Designing a minibinder against a bacterial ribose ABC transporter substrate binding protein

The binder covers a patch of the ribose ABC transporter substrate binding protein where helices lie beside strands and loops near the C-terminus. Nonpolar side chains run through the patch, bordered by charged ones, mostly glutamates. All structures and binding effects described here are computed, and none is measured.

Target sequence: MIAGCPAPTTAPAVEQPAAEQPASTEVKPIKIGVSMLFDDRWLTTMRDAMTAYAASQPGVELIMVDSREDVGVQLGQVENFISQGVDAIVLVAANTDATEPMTQAIVEAGIPLVYVNRRPANLPEGVVYVGSDSIIAGRLQMEWIAEALGGEGNVVIMMGNLAQEAAQQRTAGVKEVAAKYPGITITKEQSANWDRAEGMALMENWLATGDRIDAVASNNDEMAIGALKAIEAAGKLGEIIVGGVDATADALAEMEAGRLNVTVFQNAKGQGEGAIAAAIALARGEPVEPVIWIPYELVTPENYKEYMNR

Starting binder sequence: MRELRIIEEEIEEIQERIEEVYKKMGTKGVNPEEREELFDEVIKLQFKLYRLRRKMKKEEEEQ

Modelled complex:
């Protein structure tokens, strides 16, 4: 019995030669929990770099959350990551002195862990750190200043917040380099708390002493810009070398104008990409070095344009 | 010019060496003294870049 119409011309499916497919068409998804610190321009650059890098990698999904620099919030986020069964965790530590409970919980759950940007002490084996070393910023800055001074002169150090690792280490780097030059003397050092207006006021006070100052080694660009305003008002632009750290847009504009002599760039994109790449590798069971260093980069009148869009 | 091209090639070579030194720096088993030596090398390499870029700028201005 011919039940119904013959199947419509079921044109015989022409058997195709066994076509080679590119490598497996499916990659097992990798979920990475990322707990950020807060939103500022620098940290947003790092976050955007993390997102872009993950999007470029097959099968990688980020779960990004903001701890608002609150240890309790970050611990809860970590507990949620563990409960969700993420394949790796990336943390910017809300407080590097309070990470031990989070670190233990993650390690005991068997989840790979990367800390980025802020380095907790005493990390257990297998936990990766990605970051830049603050002392190198001071070393780079002062080596440039020492060369510009011809190895001789009076240097003053304008410090950030004295309780913070960045101010302590950048100042230590400046002092280490200056000590290599018998003709260089550090004659003054004082905090201006990372602040532009305080940097200006401090520099005014230093100039009012009448003491010779040949260079200012500032822990950051904001204080350096403040110093430049005081130097300009005193009619001493071009007589005093001024160095900063950060390579901010304002600092690069001051460098373009010929007023700021040197600064040092911290690579947020490099830290973000490095942290996600490490997390992916760890999630795949691949070996990762315990520390991934992202360089500080020297910024001078000869290369500053390269940093204007970074 | 030929001189500018040579400088550019040297810059690229130094940038590659900087990347290699940073990779070494993170290798398991690098002790603190070795890490300091590698940091010193990075600083020297960055200043070599600075001097080459300054030289390139002078060559471009004289062209």

The 63-residue binder starts with two helices joined by a loop. From the first, Tyr22 rests on target Trp293 and Pro295. The second supplies most of the interface, including Phe39, Ile43, Gln46, Phe47 and Tyr50. Each variant is compared with the current lead, the best design so far.

With Gly26→Glu/Tyr50→Phe, the modelled interface deteriorates. Binder Gly26, late in the first helix, grazes target residues Glu289 to Trp293, while Tyr50 lies against target Trp144, Leu298 and Thr300. The variant cannot be placed reliably, so its contacts are unknown. Either the added acid or the missing hydroxyl could be responsible.

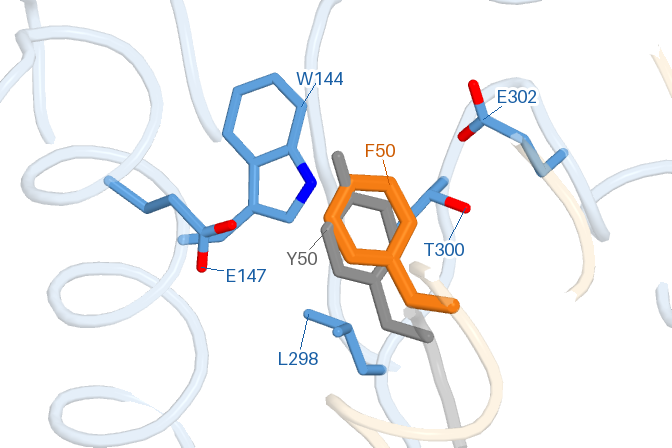
Tyr50→Phe near target Trp144, Leu298 and Thr300, with the old side chain gray, the new one orange and target residues blue. These views use one predicted model apiece and draw its polar contacts as dashes; the text goes by what most predictions agree on, which may be fewer bonds.

Thr27→Arg/Phe47→Arg is predicted to impair binding greatly. In the lead, loop residue Thr27 meets target Glu289, and Phe47 sits against target Glu143, Trp144 and Leu298. Arginine might seem suited to these acidic neighbors, yet no dependable binding arrangement emerges. Losing nonpolar contact at position 47 is a plausible cause, though the swaps are not separated.

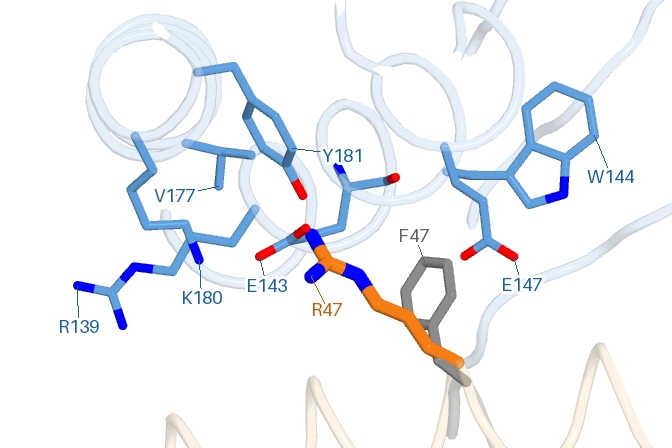
Phe47→Arg, laid onto the earlier design's pose, near target Glu143, Trp144 and Glu147.

Gly26→Asp alone is computed to be unfavorable, and leaves the binder's position uncertain. Glycine has no side chain to accommodate beside target Val291 and Trp293. Aspartate may crowd this close approach or repel target Glu289, as glutamate may have done earlier.

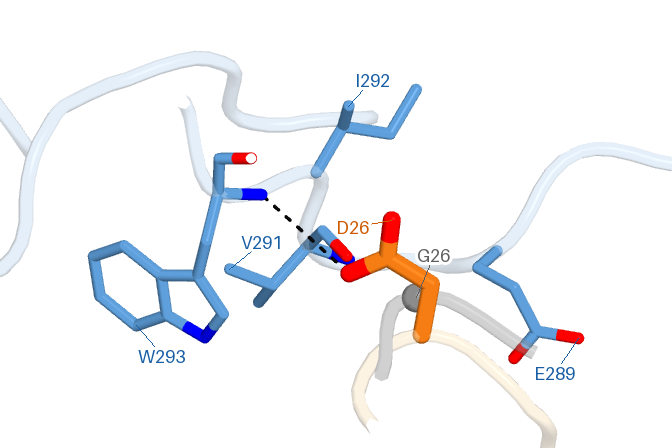
Gly26→Asp beside target Glu289, Val291 and Trp293.

Phe47→Tyr is expected to reduce affinity. It adds only a hydroxyl to the ring that meets target Trp144 and Leu298, but the complex is no longer modelled with confidence. The site may have little room for that group, or no hydrogen-bond partner for it.

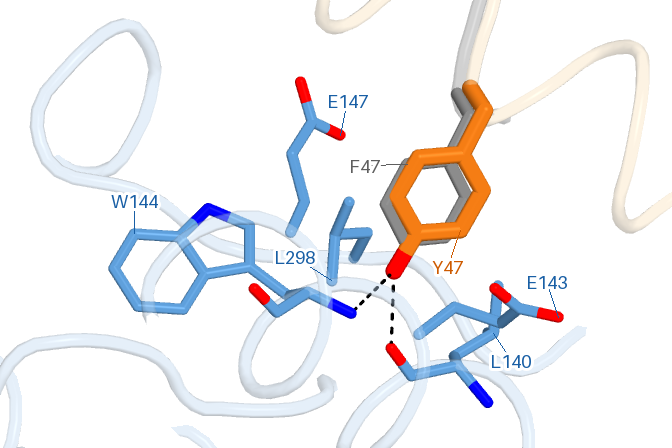
Phe47→Tyr among target Leu140, Glu143, Trp144 and Leu298.

The modelled interface deteriorates sharply with Gly26→His/Phe47→Val/Arg53→Ser. These swaps add bulk at the glycine, shrink the side chain facing target Trp144, and remove the arginine that forms a salt bridge with target Glu306. Any of them could matter, and no trustworthy structure is available to apportion the loss.

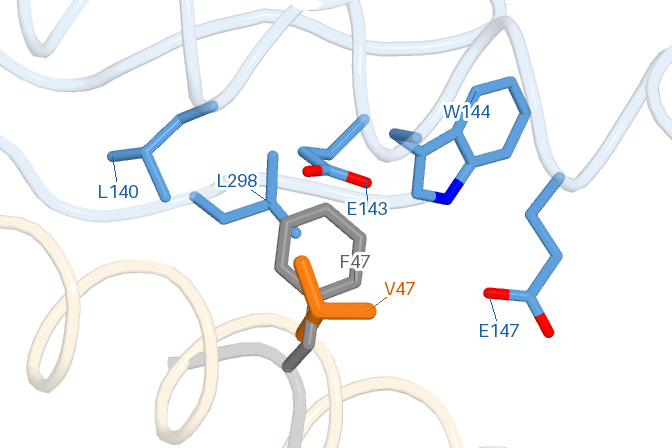
Phe47→Val with target Glu143, Trp144 and Leu298.

Gln15→Tyr is predicted to improve binding, and this variant becomes the lead. The glutamine, in the binder's first helix, has no consistent contact with the target, whereas tyrosine just reaches target Glu306. The larger side chain may extend the edge of the interface, although so light a touch does not fully explain the gain.

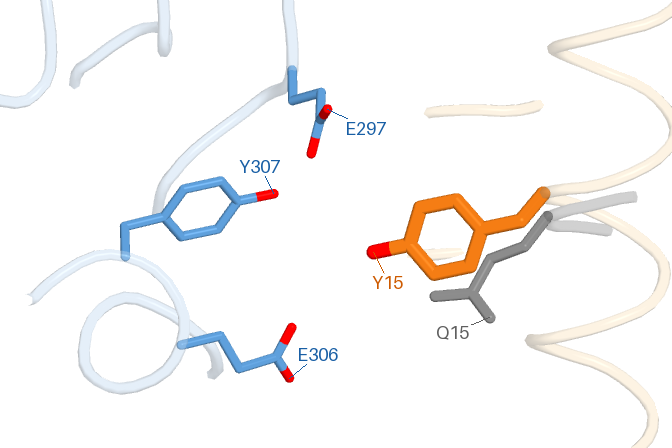
Gln15→Tyr near target Glu297, Glu306 and Tyr307.

With Met25→Leu/Tyr50→Ile/Lys57→Asn, the modelled interface improves, and all three swaps are carried forward. Binder Leu25 brushes target Trp293 much as methionine did. Ile50 gives up tyrosine's contacts with target Trp144 and Leu298, keeps Thr300 and adds Glu302 and Asn303. Asn57 turns lysine's glancing contact into a hydrogen bond with the backbone of target Glu302.

Elsewhere, binder Arg54 gains a salt bridge to target Glu302 and Ile43 reaches target Glu143, while Arg51 loses its bridge to target Glu147. The second helix may be settling more closely against the target loop around Glu302, but no single swap can take the credit.

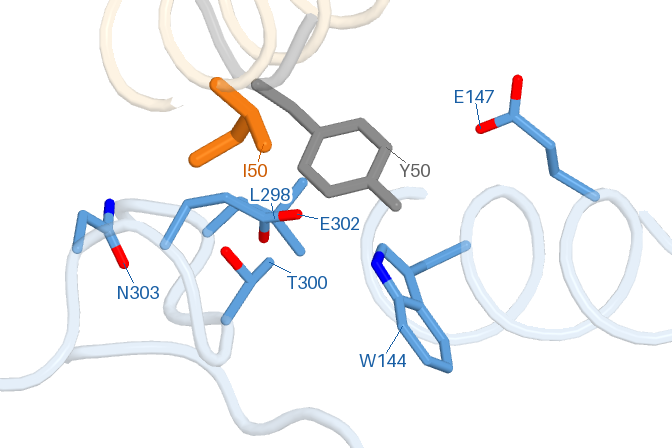
Tyr50→Ile among target Trp144, Leu298, Thr300, Glu302 and Asn303.

Phe39→Trp/Asn57→Lys is computed to be strongly unfavorable. Binder Phe39 leans on target Ile136, and tryptophan additionally reaches target Asp133 and Trp293. Lys57, however, loses the backbone hydrogen bond and finds no lasting partner. The bigger ring, the lost bond or both may be costly; extra contacts alone do not ensure a better design.

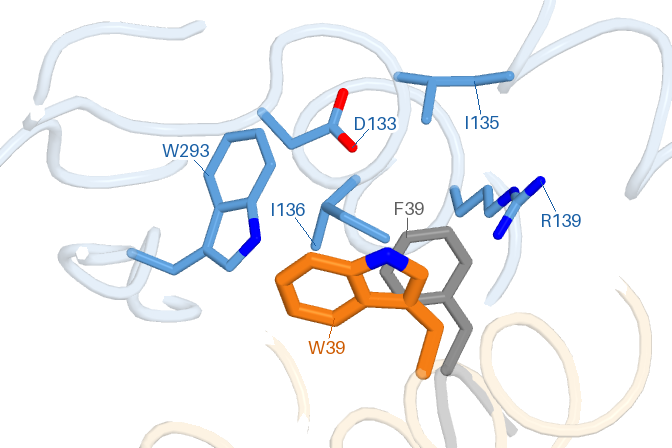
Phe39→Trp with target Asp133, Ile136 and Trp293.

Phe39→Arg is expected to reduce affinity substantially, and its placement on the target is unresolved. The swap replaces the ring covering target Ile136 with a positive charge near target Arg139. Poorer nonpolar contact and repulsion are both reasonable explanations.

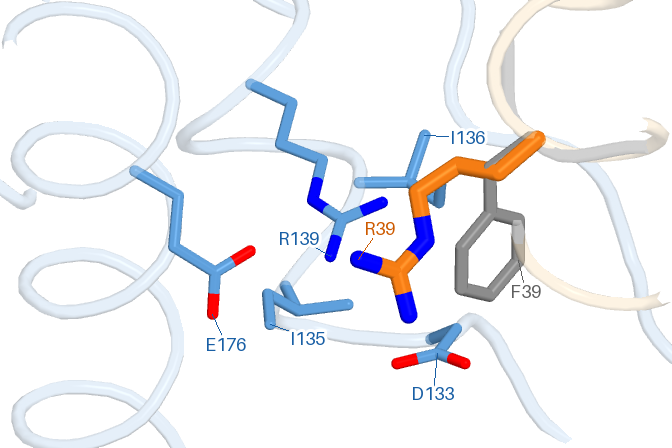
Phe39→Arg, laid onto the earlier design's pose, near target Asp133, Ile136 and Arg139.

Phe47→Leu leaves predicted binding about the same, so the lead keeps phenylalanine. Leucine retains contact with target Glu143 and Trp144 but not Leu298. Binder Arg51 regains its bridge to target Glu147, while Asn57 loses its hydrogen bond and Ile50 parts from target Asn303. Taken with the tyrosine result, this suggests that position 47 needs a sizable nonpolar side chain, though not necessarily a ring.

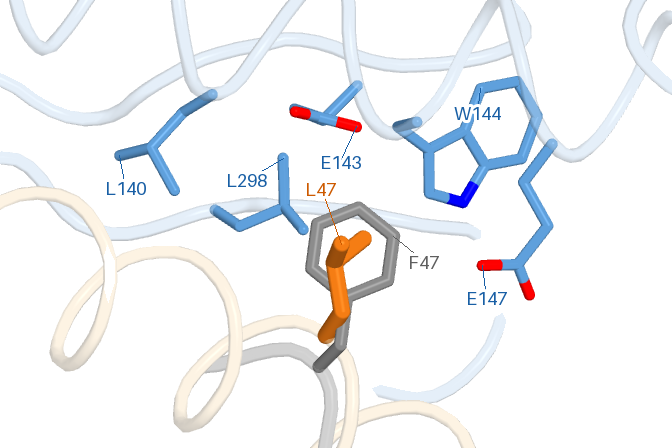
Phe47→Leu beside target Glu143, Trp144 and Leu298.

For Ile43→Lys, the modelled interface deteriorates markedly. In the middle of the binder's second helix, isoleucine fits against target Arg139, Leu140 and Glu143. Lysine could in principle pair with the glutamate, but no convincing complex results. Burying a charge beside the target's leucine and arginine probably costs too much.

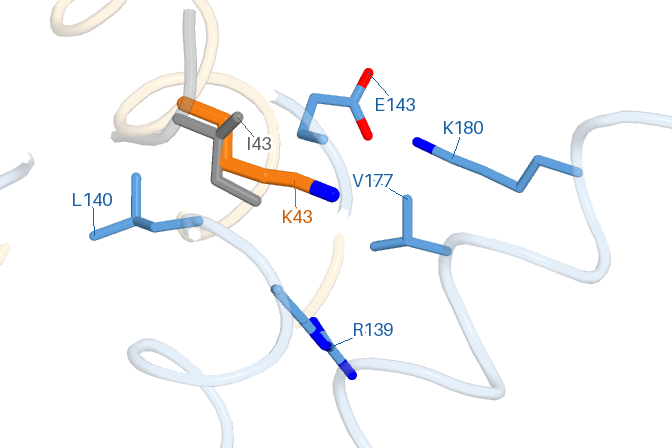
Ile43→Lys, laid onto the earlier design's pose, near target Arg139, Leu140 and Glu143.

Leu25→Asn is predicted to impair binding severely. Where leucine lightly touches target Trp293, asparagine hydrogen-bonds to that residue's backbone, and the binder shifts. Binder Lys28 trades its salt bridge with target Glu125 for one with Glu286, Tyr22 leaves target Trp293, and Thr27 leaves target Glu289. The new polar contacts apparently fail to repay the disrupted packing.

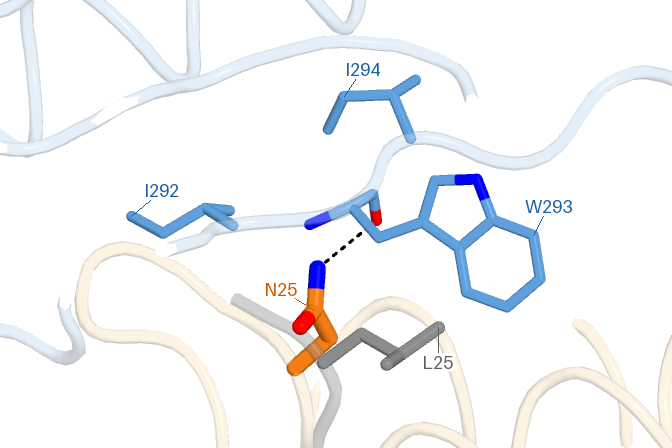
Leu25→Asn, with the old binder laid onto the new pose, beside target Ile292, Trp293 and Ile294.

Ile50→Val removes just one carbon, yet is computed to be highly unfavorable. Valine keeps contact with target Thr300 but loses Glu302 and Asn303, and binder Ile43 separates from target Glu143. Isoleucine's extra reach seems to help seat the whole helix.

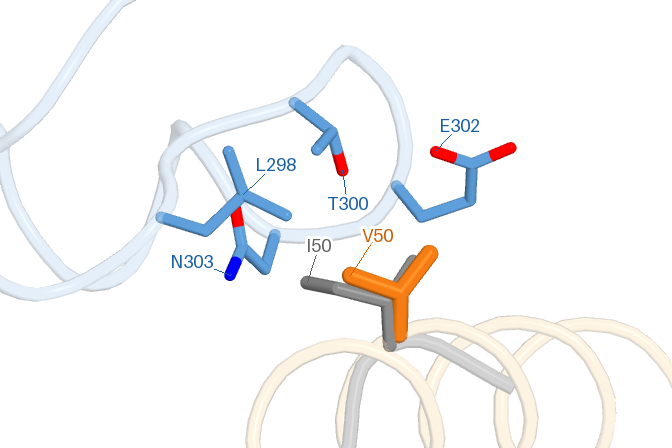
Ile50→Val near target Thr300, Glu302 and Asn303.

Val42→Ile/Gln46→Asn is expected to enhance affinity, and both swaps are kept. Binder Val42 has no regular partner, whereas isoleucine grazes target Ile136. The shorter Asn46 gives up glutamine's hydrogen bond to the backbone of target Tyr296, but keeps the one to Leu298 and the contact with Leu140, and now also nestles against Leu298. Closer packing may explain the gain, which comes even though binder Arg35 approaches the like-charged target Arg139. The swaps' separate contributions are unknown.

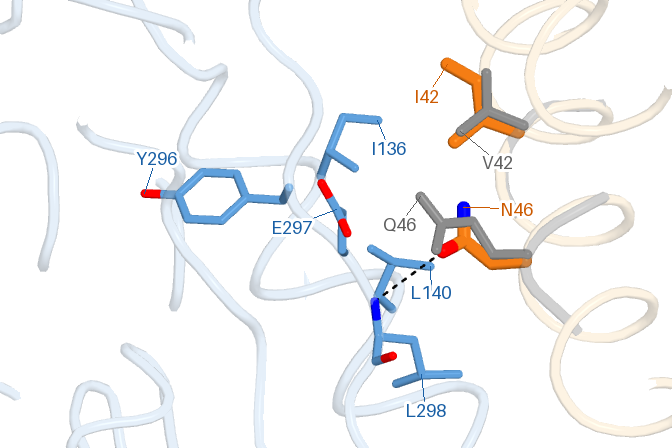
Val42→Ile/Gln46→Asn with target Ile136, Leu140, Tyr296 and Leu298.

This last variant is the best design overall, combining Gln15→Tyr/Met25→Leu/Val42→Ile/Gln46→Asn/Tyr50→Ile/Lys57→Asn. Its interface is modelled with confidence, and it is predicted to bind far better than the starting design.

Final binder sequence: MRELRIIEEEIEEIYERIEEVYKKLGTKGVNPEEREELFDEIIKLNFKLIRLRRKMNKEEEEQ

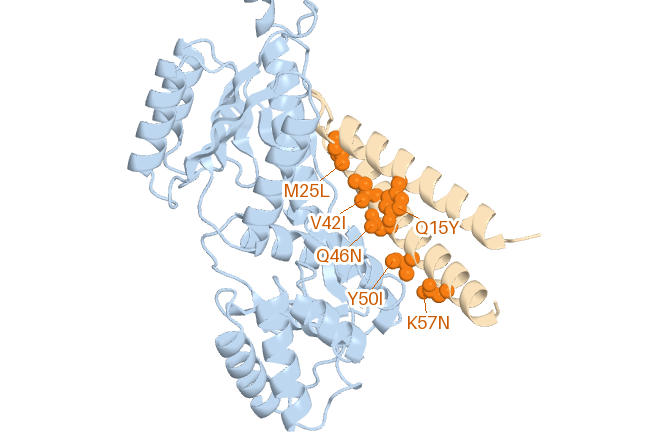
The whole final complex, with the target pale blue, the binder pale orange and side chains that differ from the start as orange spheres.

For this target, the predictions favor a binder helix with a well-fitted nonpolar face: Phe39 on target Ile136, Ile43 on target Leu140, phenylalanine or leucine at 47 on target Trp144, and Ile50 against target Thr300, Glu302 and Asn303. Binder Asn46 and Asn57 hydrogen-bond to the target backbone at Leu298 and Glu302, although each was favored only alongside other swaps, as was Ile42. On the first helix, the models favor Tyr15, a nonpolar residue at 25 and glycine at 26, with Tyr22 covering target Trp293 and Pro295.

Charges sit around the rim of the final model, where binder Lys28, Glu36, Asp40, Arg53 and Arg54 pair with target Glu125, Arg139, Lys180, Glu306 and Glu302, respectively. The predictions argue against a positive charge at binder position 39 or 43, an acid at 26, asparagine at 25, tyrosine at 47 and shortening Ile50 to valine.